The binder covers a loop-rich patch on a nuclear transport factor 2 family protein from a Planctomycetota bacterium. The patch includes a stretch of prolines and isoleucine, a neighbouring turn between helices and the target's C-terminal tail. The binder, a helical minibinder of 80 residues, meets it mainly with its second and third helices. Structures and changes in binding all come from prediction, with nothing measured in the lab.

Target sequence: MSISRETLQRYLDVHNAAIDAGDFAALVQLFAPDGELHFVGIDFGPFAGRDAIAAAFRERPPINKLALTSVTADGNKATAVYATAENPGERAGTLVLTTDDELIRRLTISVIKRPTDG

Starting binder: SKEALKEMIEKLAEELVEKGKPAEDYVSILVRQLIAEEPERFKEYRELYGRLMKVVKEQRENGEEVDYDQILRMALEAIN

Structure prediction before any mutation:
Amino acid sequence: MSISRETLQRYLDVHNAAIDAGDFAALVQLFAPDGELHFVGIDFGPFAGRDAIAAAFRERPPINKLALTSVTADGNKATAVYATAENPGERAGTLVLTTDDELIRRLTISVIKRPTDG
Amino acid sequence: SKEALKEMIEKLAEELVEKGKPAEDYVSILVRQLIAEEPERFKEYRELYGRLMKVVKEQRENGEEVDYDQILRMALEAIN
């Protein structure tokens, strides 16, 4: 299993545990000190460095646990499709992660928007 | 104060409806504002999020339009 795949799995596990704890400090520590957090599909970020990422999680804390539905990893890059616990049969978006060693250099979270007229 | 938080949530809800936000965004933005103002109640507000999303899902499955006023009342009641 590649380092990027292992790092993505660890992100998911720490993310879901942080929701149970109501505390996202461990999630921030998975990023490199100069790591980046990007969002696509919502107007939020990007955030560079652990202080900015911590502030992002305080401003918009995760409230849905995530599960990966597919994962592709190649070298220092991993890509996954994810769903939420509230709607596990429906794709909610993608995660794209790059690593420096065992830390996250960049995480991009793409969120699929729902239409207003469902 | 709780009254100030309720007034803030009411004003935010009005703005979101005027902007035509989809129900999921309406729920998530209201709950996230509650968490931002009272982070010590994170777990309680996360449970509220689940209840509100259940209302949205059930109304849509019944072919109904989402009742935004019901969602707002539930959020305001949770502040107490």
């Amino acid at each position: 299993m590649s380092i990027s795949r292992e790092t993505l799995q660890r992100y998911l596990d720490v993310h879901n545990a942080a929701i149970d704890a109501g505390d996202f400090a461990a999630l921030v520590q998975l990023f490199a000190p100069d790591g980046e957090l990007h969002f696509v599909g919502i107007d939020f970020g990007p955030f560079a460095g652990r202080d900015a990422i911590a502030a992002a999680f305080r401003e918009r804390p995760p409230i849905n646990k995530l599960a990966l539905t597919s994962v592709t990893a190649d070298g220092n890059k991993a890509t996954a499709v994810y769903a939420t616990a509230e709607n596990p049969g429906e794709r909610a978006g993608t995660l794209v992660l790059t690593t420096d060693d065992e830390l996250i250099r960049r995480l991009t979270i793409s969120v699929i928007k729902r239409p207003t007229d469902g | 104060s709780k009254e100030a938080l309720k007034e803030m949530i009411e004003k935010l809800a009005e703005e979101l409806v005027e902007k035509g936000k989809p129900a999921e965004d309406y729920v998530s933005i209201l709950v996230r504002q509650l968490i931002a103002e009272e982070p010590e109640r994170f777990k309680e507000y996360r449970e509220l999020y689940g209840r509100l999303m259940k209302v949205v899902k059930e109304q849509r499955e019944n072919g109904e339009e989402v009742d935004y006023d019901q969602i707002l009342r539930m959020a305001l009641e949770a502040i107490n």

At the outset, the binder's Phe42 sits among the target's Ile19, Gly22, Phe24, Pro61 and Ile63. The binder's Arg32 and Arg46 hydrogen bond to the target backbone, and its Tyr49 to the target's Asn64. Each step makes replacements in the binder and is compared with the parent sequence, the best design up to that point.

The first step, R46S+R60L, sharply reduces predicted binding. In helix 3, the binder's Arg46 lies against the target's Ile19 and hydrogen bonds to the backbone of Ile63, while the binder's Arg60 has no lasting contact. The variant cannot be placed reliably. Serine is probably too short to do the work of Arg46, though the replacements are not separated.

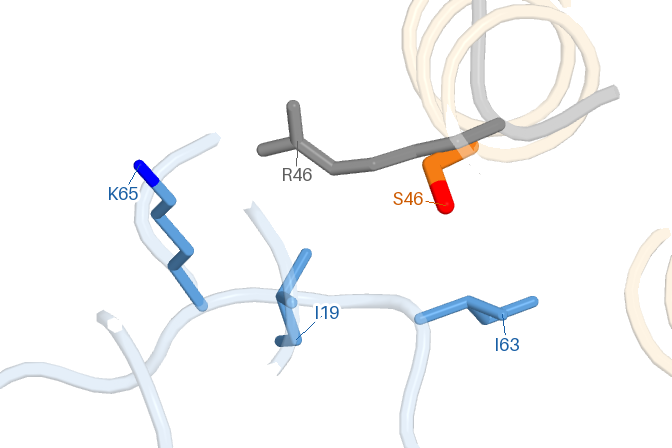
R46S beside the target's Ile19, Ile63 and Lys65, with the old side chain in gray, the new one in orange and target residues in blue. Throughout, dashed lines are the polar contacts of just the one model drawn; a bond that most other predictions lack is treated as absent in the text.

P22T+K43N is expected to hurt badly. The binder's Pro22, in a loop, rests on the target's Thr116, and Lys43 in helix 3 on the target's Ala21. No dependable complex emerges, perhaps because the loop loses the rigidity of proline or because asparagine lacks the reach of lysine.

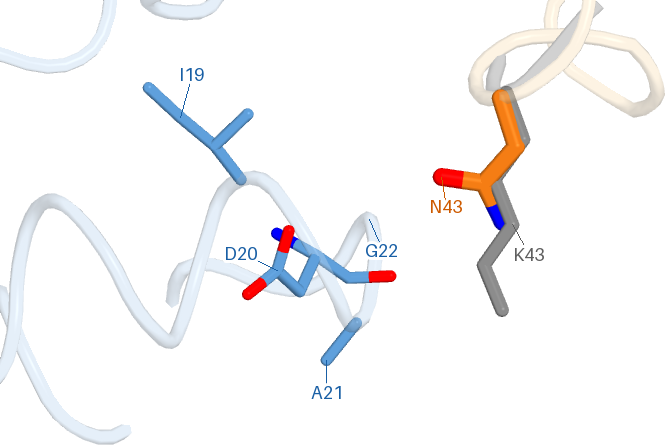
K43N with the target's Ile19, Asp20, Ala21 and Gly22.

With V31E+Y49E, predicted binding falls steeply. The binder's Val31, in helix 2, grazes the target's Ile63, while Tyr49, in helix 3, covers Ile63, Asn64 and Glu86. The variant's position is uncertain, but carboxylates plausibly fit poorly beside a nonpolar isoleucine, and one could also be repelled by Glu86.

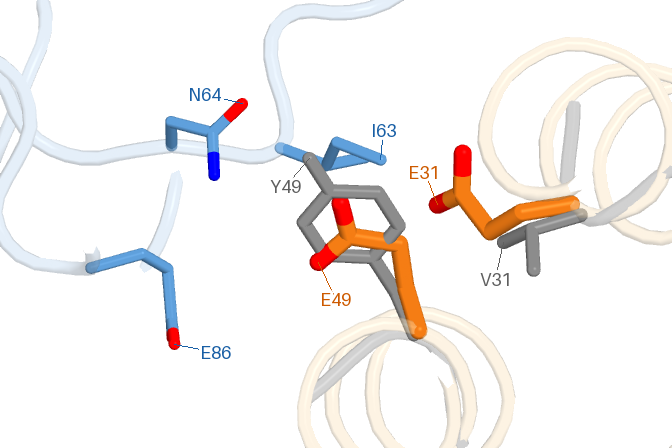
Y49E and V31E, laid onto the parent's pose, with the target's Ile63, Asn64 and Glu86.

F42Y+Q70E improves predicted binding and becomes the parent sequence. The binder's Tyr42 keeps the ring against the target's Gly22, Phe24 and Pro61, gives up contact with Ile19 and Ile63, and adds a hydrogen bond to the backbone of Pro62. The binder's loop also gains contacts with the target's tail. Position 70, in helix 4, stays clear of the target, making the new hydroxyl the likelier cause.

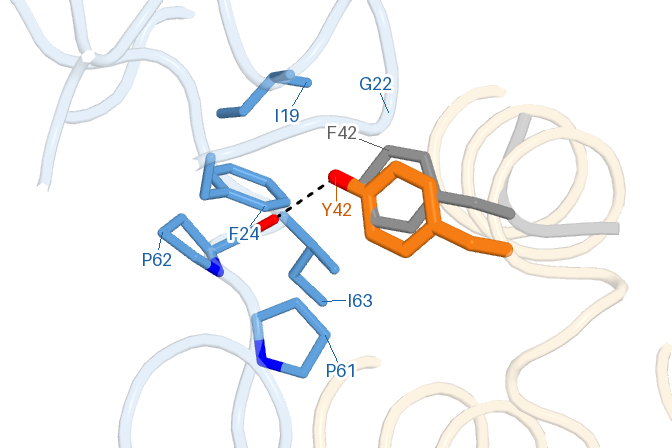
F42Y among the target's Ile19, Gly22, Phe24, Pro61, Pro62 and Ile63.

Predicted binding is reduced by D25N+R60Y. In this parent, the binder's Asp25 forms a salt bridge with the target's Arg114, and the binder's Arg60 another with Asp117. Neither neutral replacement holds a contact, and binder residues 22 to 24 lose some of theirs, suggesting a looser grip on the tail.

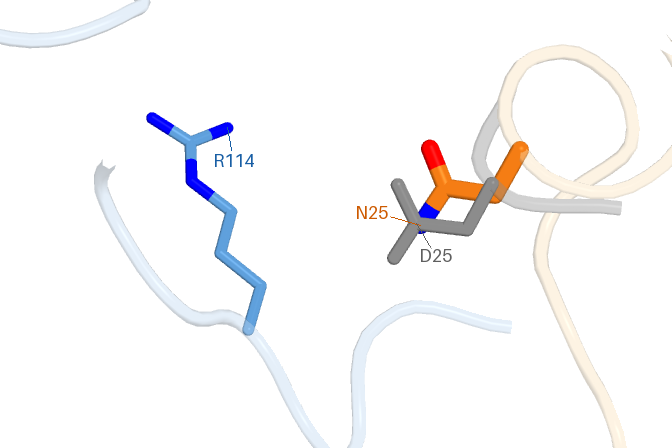
D25N near the target's Arg114.

R32Q+Y49H is expected to help, and both replacements are carried forward. In helix 2, the binder's Gln32 retains the hydrogen bond to the backbone of the target's Pro61 and lies along Arg60, Pro61 and Ile63. Unlike arginine, it brings no positive charge close to the target's Arg60, which may explain the gain. The binder's His49 keeps Ile63 but loses Asn64 and Glu86. Its Val31 and Ile35 now settle against Ile63, while a few helix 3 contacts lapse.

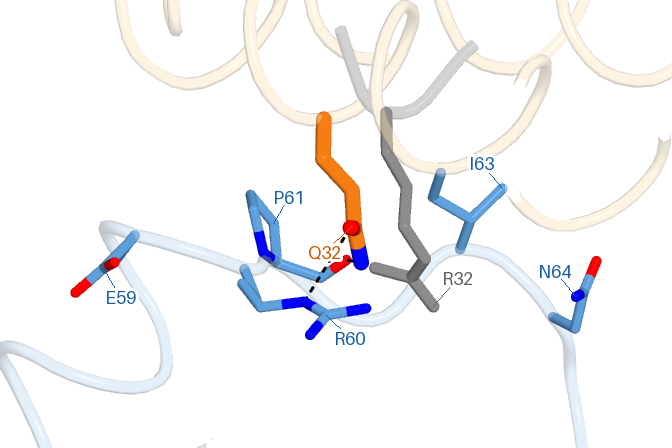
R32Q with the target's Glu59, Arg60, Pro61, Ile63 and Asn64.

V31L+Y68L brings a large drop in predicted binding. The binder's Val31 touches the target's Ile63, whereas Tyr68 in helix 4 only brushes Asp117. With no trustworthy placement, the cause is open: leucine may crowd Ile63, or losing the tyrosine may disturb the binder's own fold.

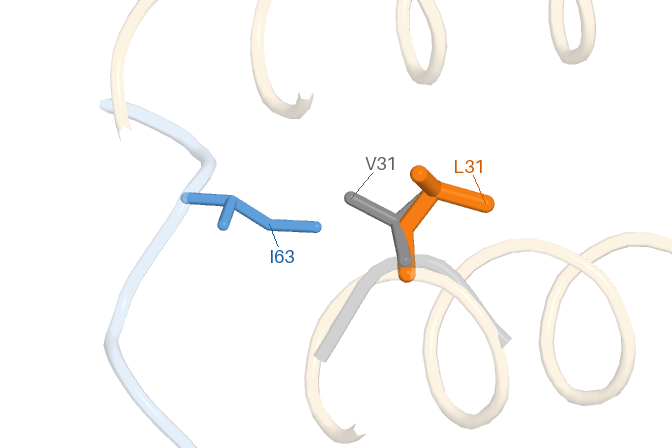
V31L next to the target's Ile63.

After G20H+Y42F, predicted binding is reduced. The binder's Phe42 meets the target's Ile19, Gly22 and Phe24 just as tyrosine does, but cannot hydrogen bond to Pro62. Loop position 20 only skims the target's tail either way. This again points to the hydroxyl, although replacing a loop glycine may carry its own cost.

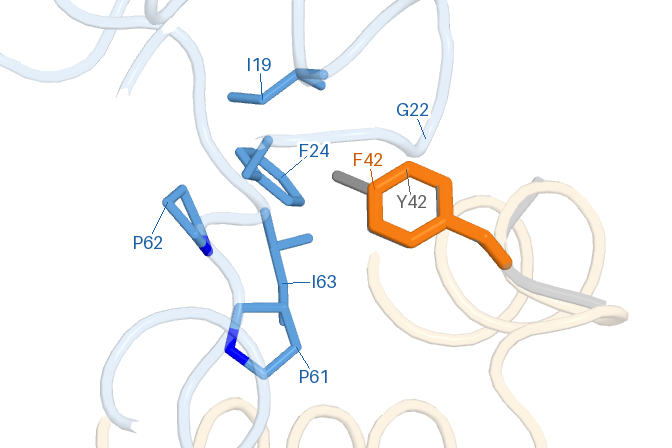
Y42F among the target's Ile19, Gly22, Phe24, Pro61, Pro62 and Ile63.

K43R+R46T is expected to hurt severely. The binder's Lys43 now has only a glancing contact with the target's Asp20, while Arg46 still spans Ile19 and the Ile63 backbone. The variant finds no clear position; threonine, like serine, probably cannot reach across that gap.

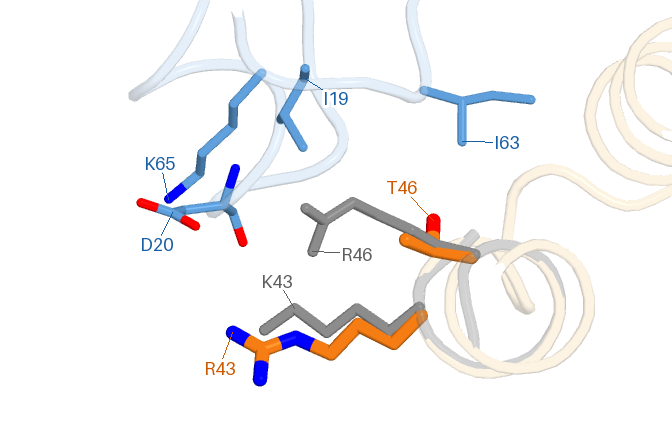
R46T and K43R, laid onto the parent's pose, with the target's Ile19, Asp20, Ile63 and Lys65.

A36Y+K43I also leaves predicted binding greatly reduced. The binder's Ala36, in helix 2, just reaches the target's Arg58 and Glu59, and Lys43 is similarly peripheral. Such light contacts do not explain why the complex becomes uncertain, though a tyrosine may need more room than alanine's site offers.

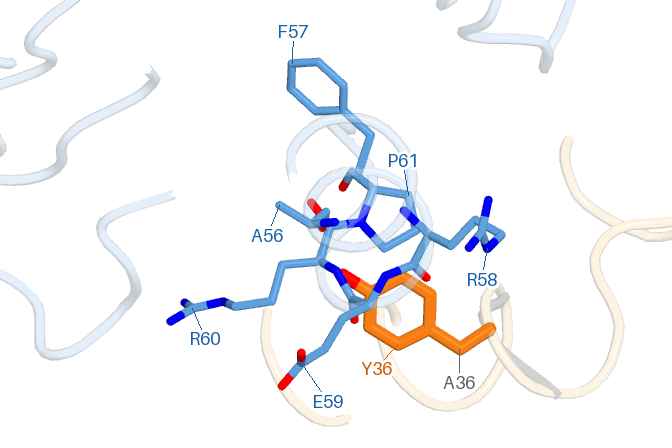
A36Y, laid onto the parent's pose, with the target's Ala56 through Pro61.

For E24I+A36Y, predicted binding is far lower. The binder's Ile24, in helix 2, touches the target's Arg114 as glutamate does, but without a complementary charge. Its Tyr36 leans on the target's Glu59. Meanwhile the binder's Gln32 loses its packing against Pro61 and Ile63, and Ile35 leaves Ile63, suggesting that the bulky ring levers helix 2 away.

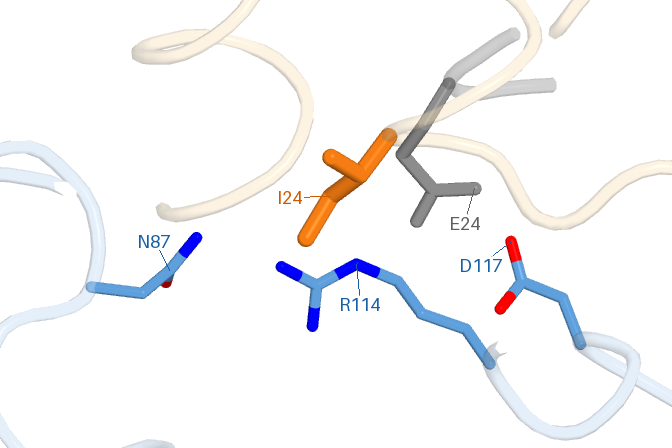
E24I with the target's Asn87, Arg114 and Asp117.

I35V+K57M is expected to hurt considerably. The binder's Ile35, in helix 2, fits against the target's Pro61 and Ile63, while Lys57 in helix 3 makes no persistent contact. No reliable arrangement is found. Valine is one carbon smaller and may leave a gap, but an indirect effect of Met57 cannot be excluded.

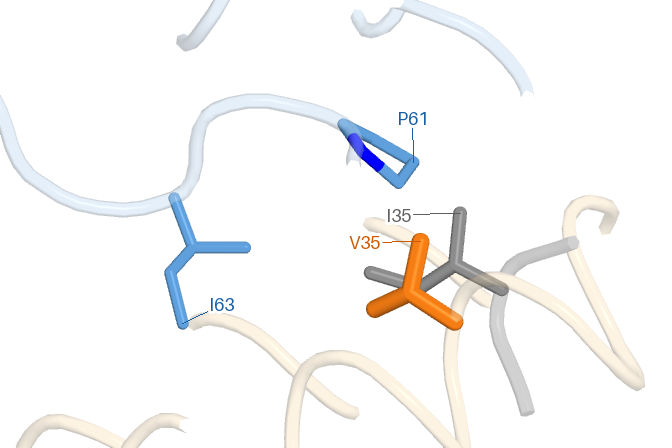
I35V against the target's Pro61 and Ile63.

With D25F+S28L, predicted binding is improved, and the variant becomes the parent sequence. Both positions lie in helix 2. The binder's Ser28 scarcely reaches the target's Ile63, whereas leucine rests against it, and this added nonpolar contact is the likelier source of the gain. The binder's Asp25 only grazes Arg114 by this stage, so little seems lost when Phe25 makes no stable contact. The binder's Pro22 lets go of the target's tail.

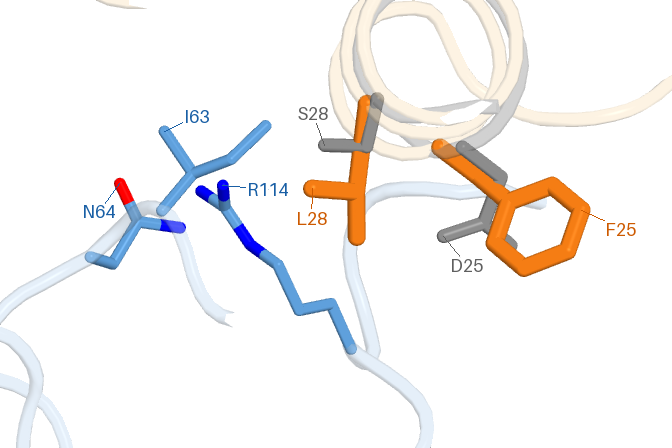
S28L and D25F with the target's Ile63, Asn64 and Arg114.

E24S+Q32R greatly reduces predicted binding. The binder's Glu24 now forms a salt bridge with the target's Arg114, which serine trades for a hydrogen bond to Asp117. Restoring the binder's Arg32 puts like charges together at the target's Arg60 and loses the Pro61 hydrogen bond, and the binder's Leu28 comes off Ile63. Either change in charge could be responsible.

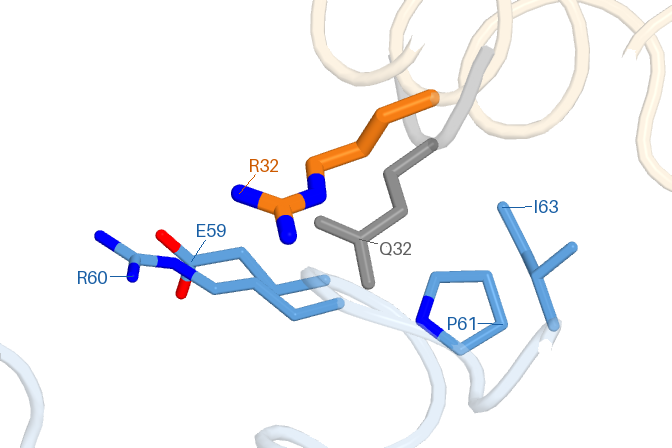
Q32R with the target's Glu59, Arg60, Pro61 and Ile63.

Predicted binding drops heavily with Q32L+R46Q. The binder's Gln32 and Arg46 hydrogen bond to the target backbone at Pro61 and Ile63, respectively. Leucine has no side-chain donor and glutamine is shorter than arginine, so both bonds may be lost, although the variant is too poorly placed to tell.

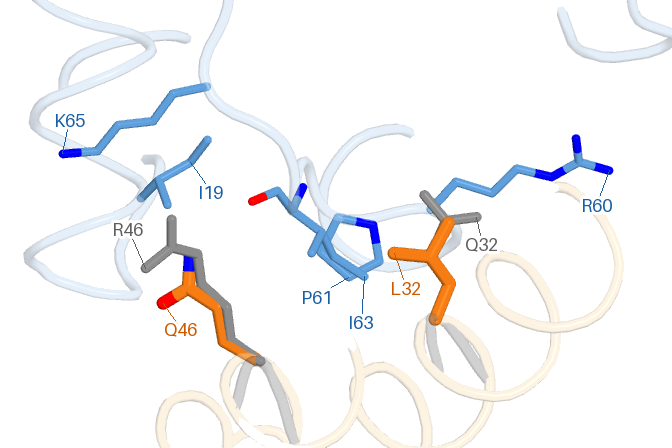
Q32L and R46Q, laid onto the parent's pose, with the target's Ile19, Arg60, Pro61, Ile63 and Lys65.

Q32L+H49Y is expected to hurt a great deal, and yields no convincing complex. It removes the binder's Gln32 amide and returns tyrosine to the place where His49 touches the target's Ile63. Earlier parents accommodate that tyrosine, so suspicion falls more on the leucine.

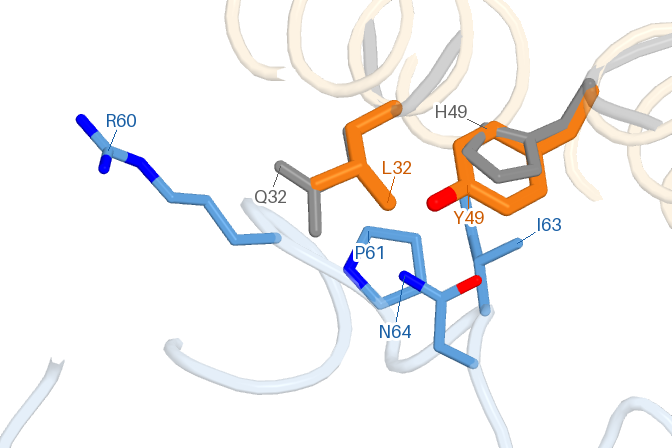
Q32L and H49Y, laid onto the parent's pose, with the target's Arg60, Pro61, Ile63 and Asn64.

Under Q32L+R60N, predicted binding is again much reduced and the placement uncertain. The binder's Arg60 has no regular partner on the target in this parent, leaving Gln32 as the only interface residue altered. Together, the Q32L variants suggest that nonpolar bulk cannot substitute for the hydrogen bond to the target's Pro61.

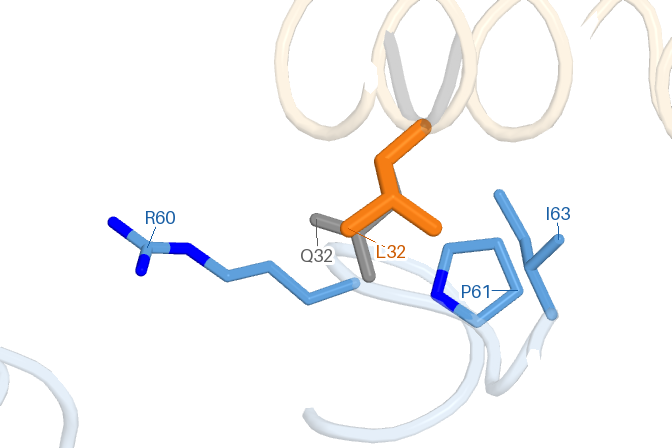
Q32L, laid onto the parent's pose, with the target's Arg60, Pro61 and Ile63.

V31I+Y42R lowers predicted binding by a wide margin. The binder's Val31 adjoins the target's Ile63, and Tyr42 occupies the site formed by Ile19, Gly22 and Phe24. The variant has no well-defined position. A flexible, charged arginine is probably a poor substitute for a ring there, and isoleucine may add crowding.

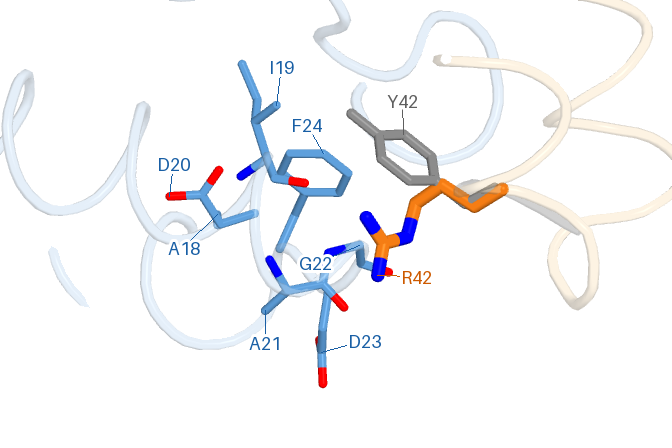
Y42R, laid onto the parent's pose, with the target's Ala18 through Phe24.

E24R+Q32Y is expected to hurt markedly. It reverses the charge of the binder's Glu24, which pairs with the target's Arg114, and puts a large ring where Gln32 fits along Arg60, Pro61 and Ile63. No credible complex is predicted, and repulsion and crowding are both plausible reasons.

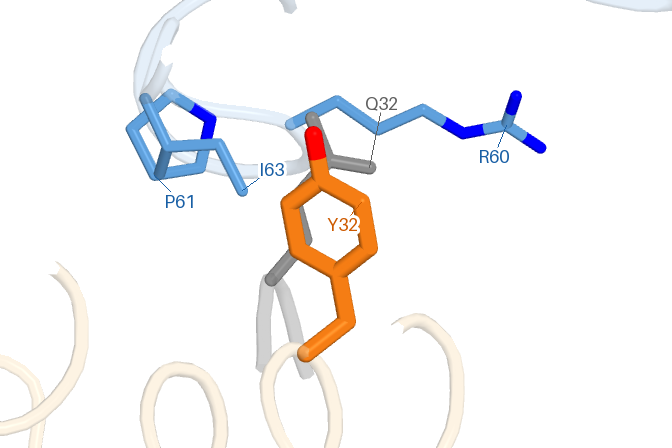
Q32Y with the target's Arg60, Pro61 and Ile63.

The best design overall is the one reached with D25F+S28L, which also carries F42Y+Q70E and R32Q+Y49H. Its interface is modelled with confidence, and its predicted binding is far better than that of the starting binder.

Final binder: SKEALKEMIEKLAEELVEKGKPAEFYVLILVQQLIAEEPERYKEYRELHGRLMKVVKEQRENGEEVDYDEILRMALEAIN

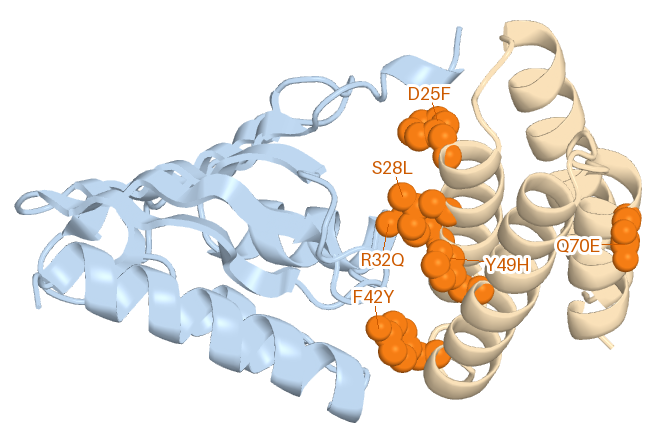
The whole final complex, with the target in pale blue, the binder in pale orange and side chains that differ from the start as orange spheres.

The predictions favor a binder that surrounds the target's Ile63 with close-fitting, mostly nonpolar side chains: Leu28, Val31, Ile35 and His49. They also favor hydrogen bonds to the backbone of the same target loop, from a neutral Gln32 to Pro61, from Tyr42 to Pro62 and from a long Arg46 to Ile63. The ring at binder position 42 covers the target's Ile19, Gly22 and Phe24, and an acidic residue at position 24 pairs with the target's Arg114.

Since replacements come in pairs, each preference is an inference. On that basis, the predictions argue against positive charge facing the target's Arg60 or Arg114, and against carboxylates beside its Ile63. In the binder, they disfavor leucine or tyrosine at 32, shorter side chains at 35 or 46, larger ones at 31 or 36, and loss of the tyrosine at 42.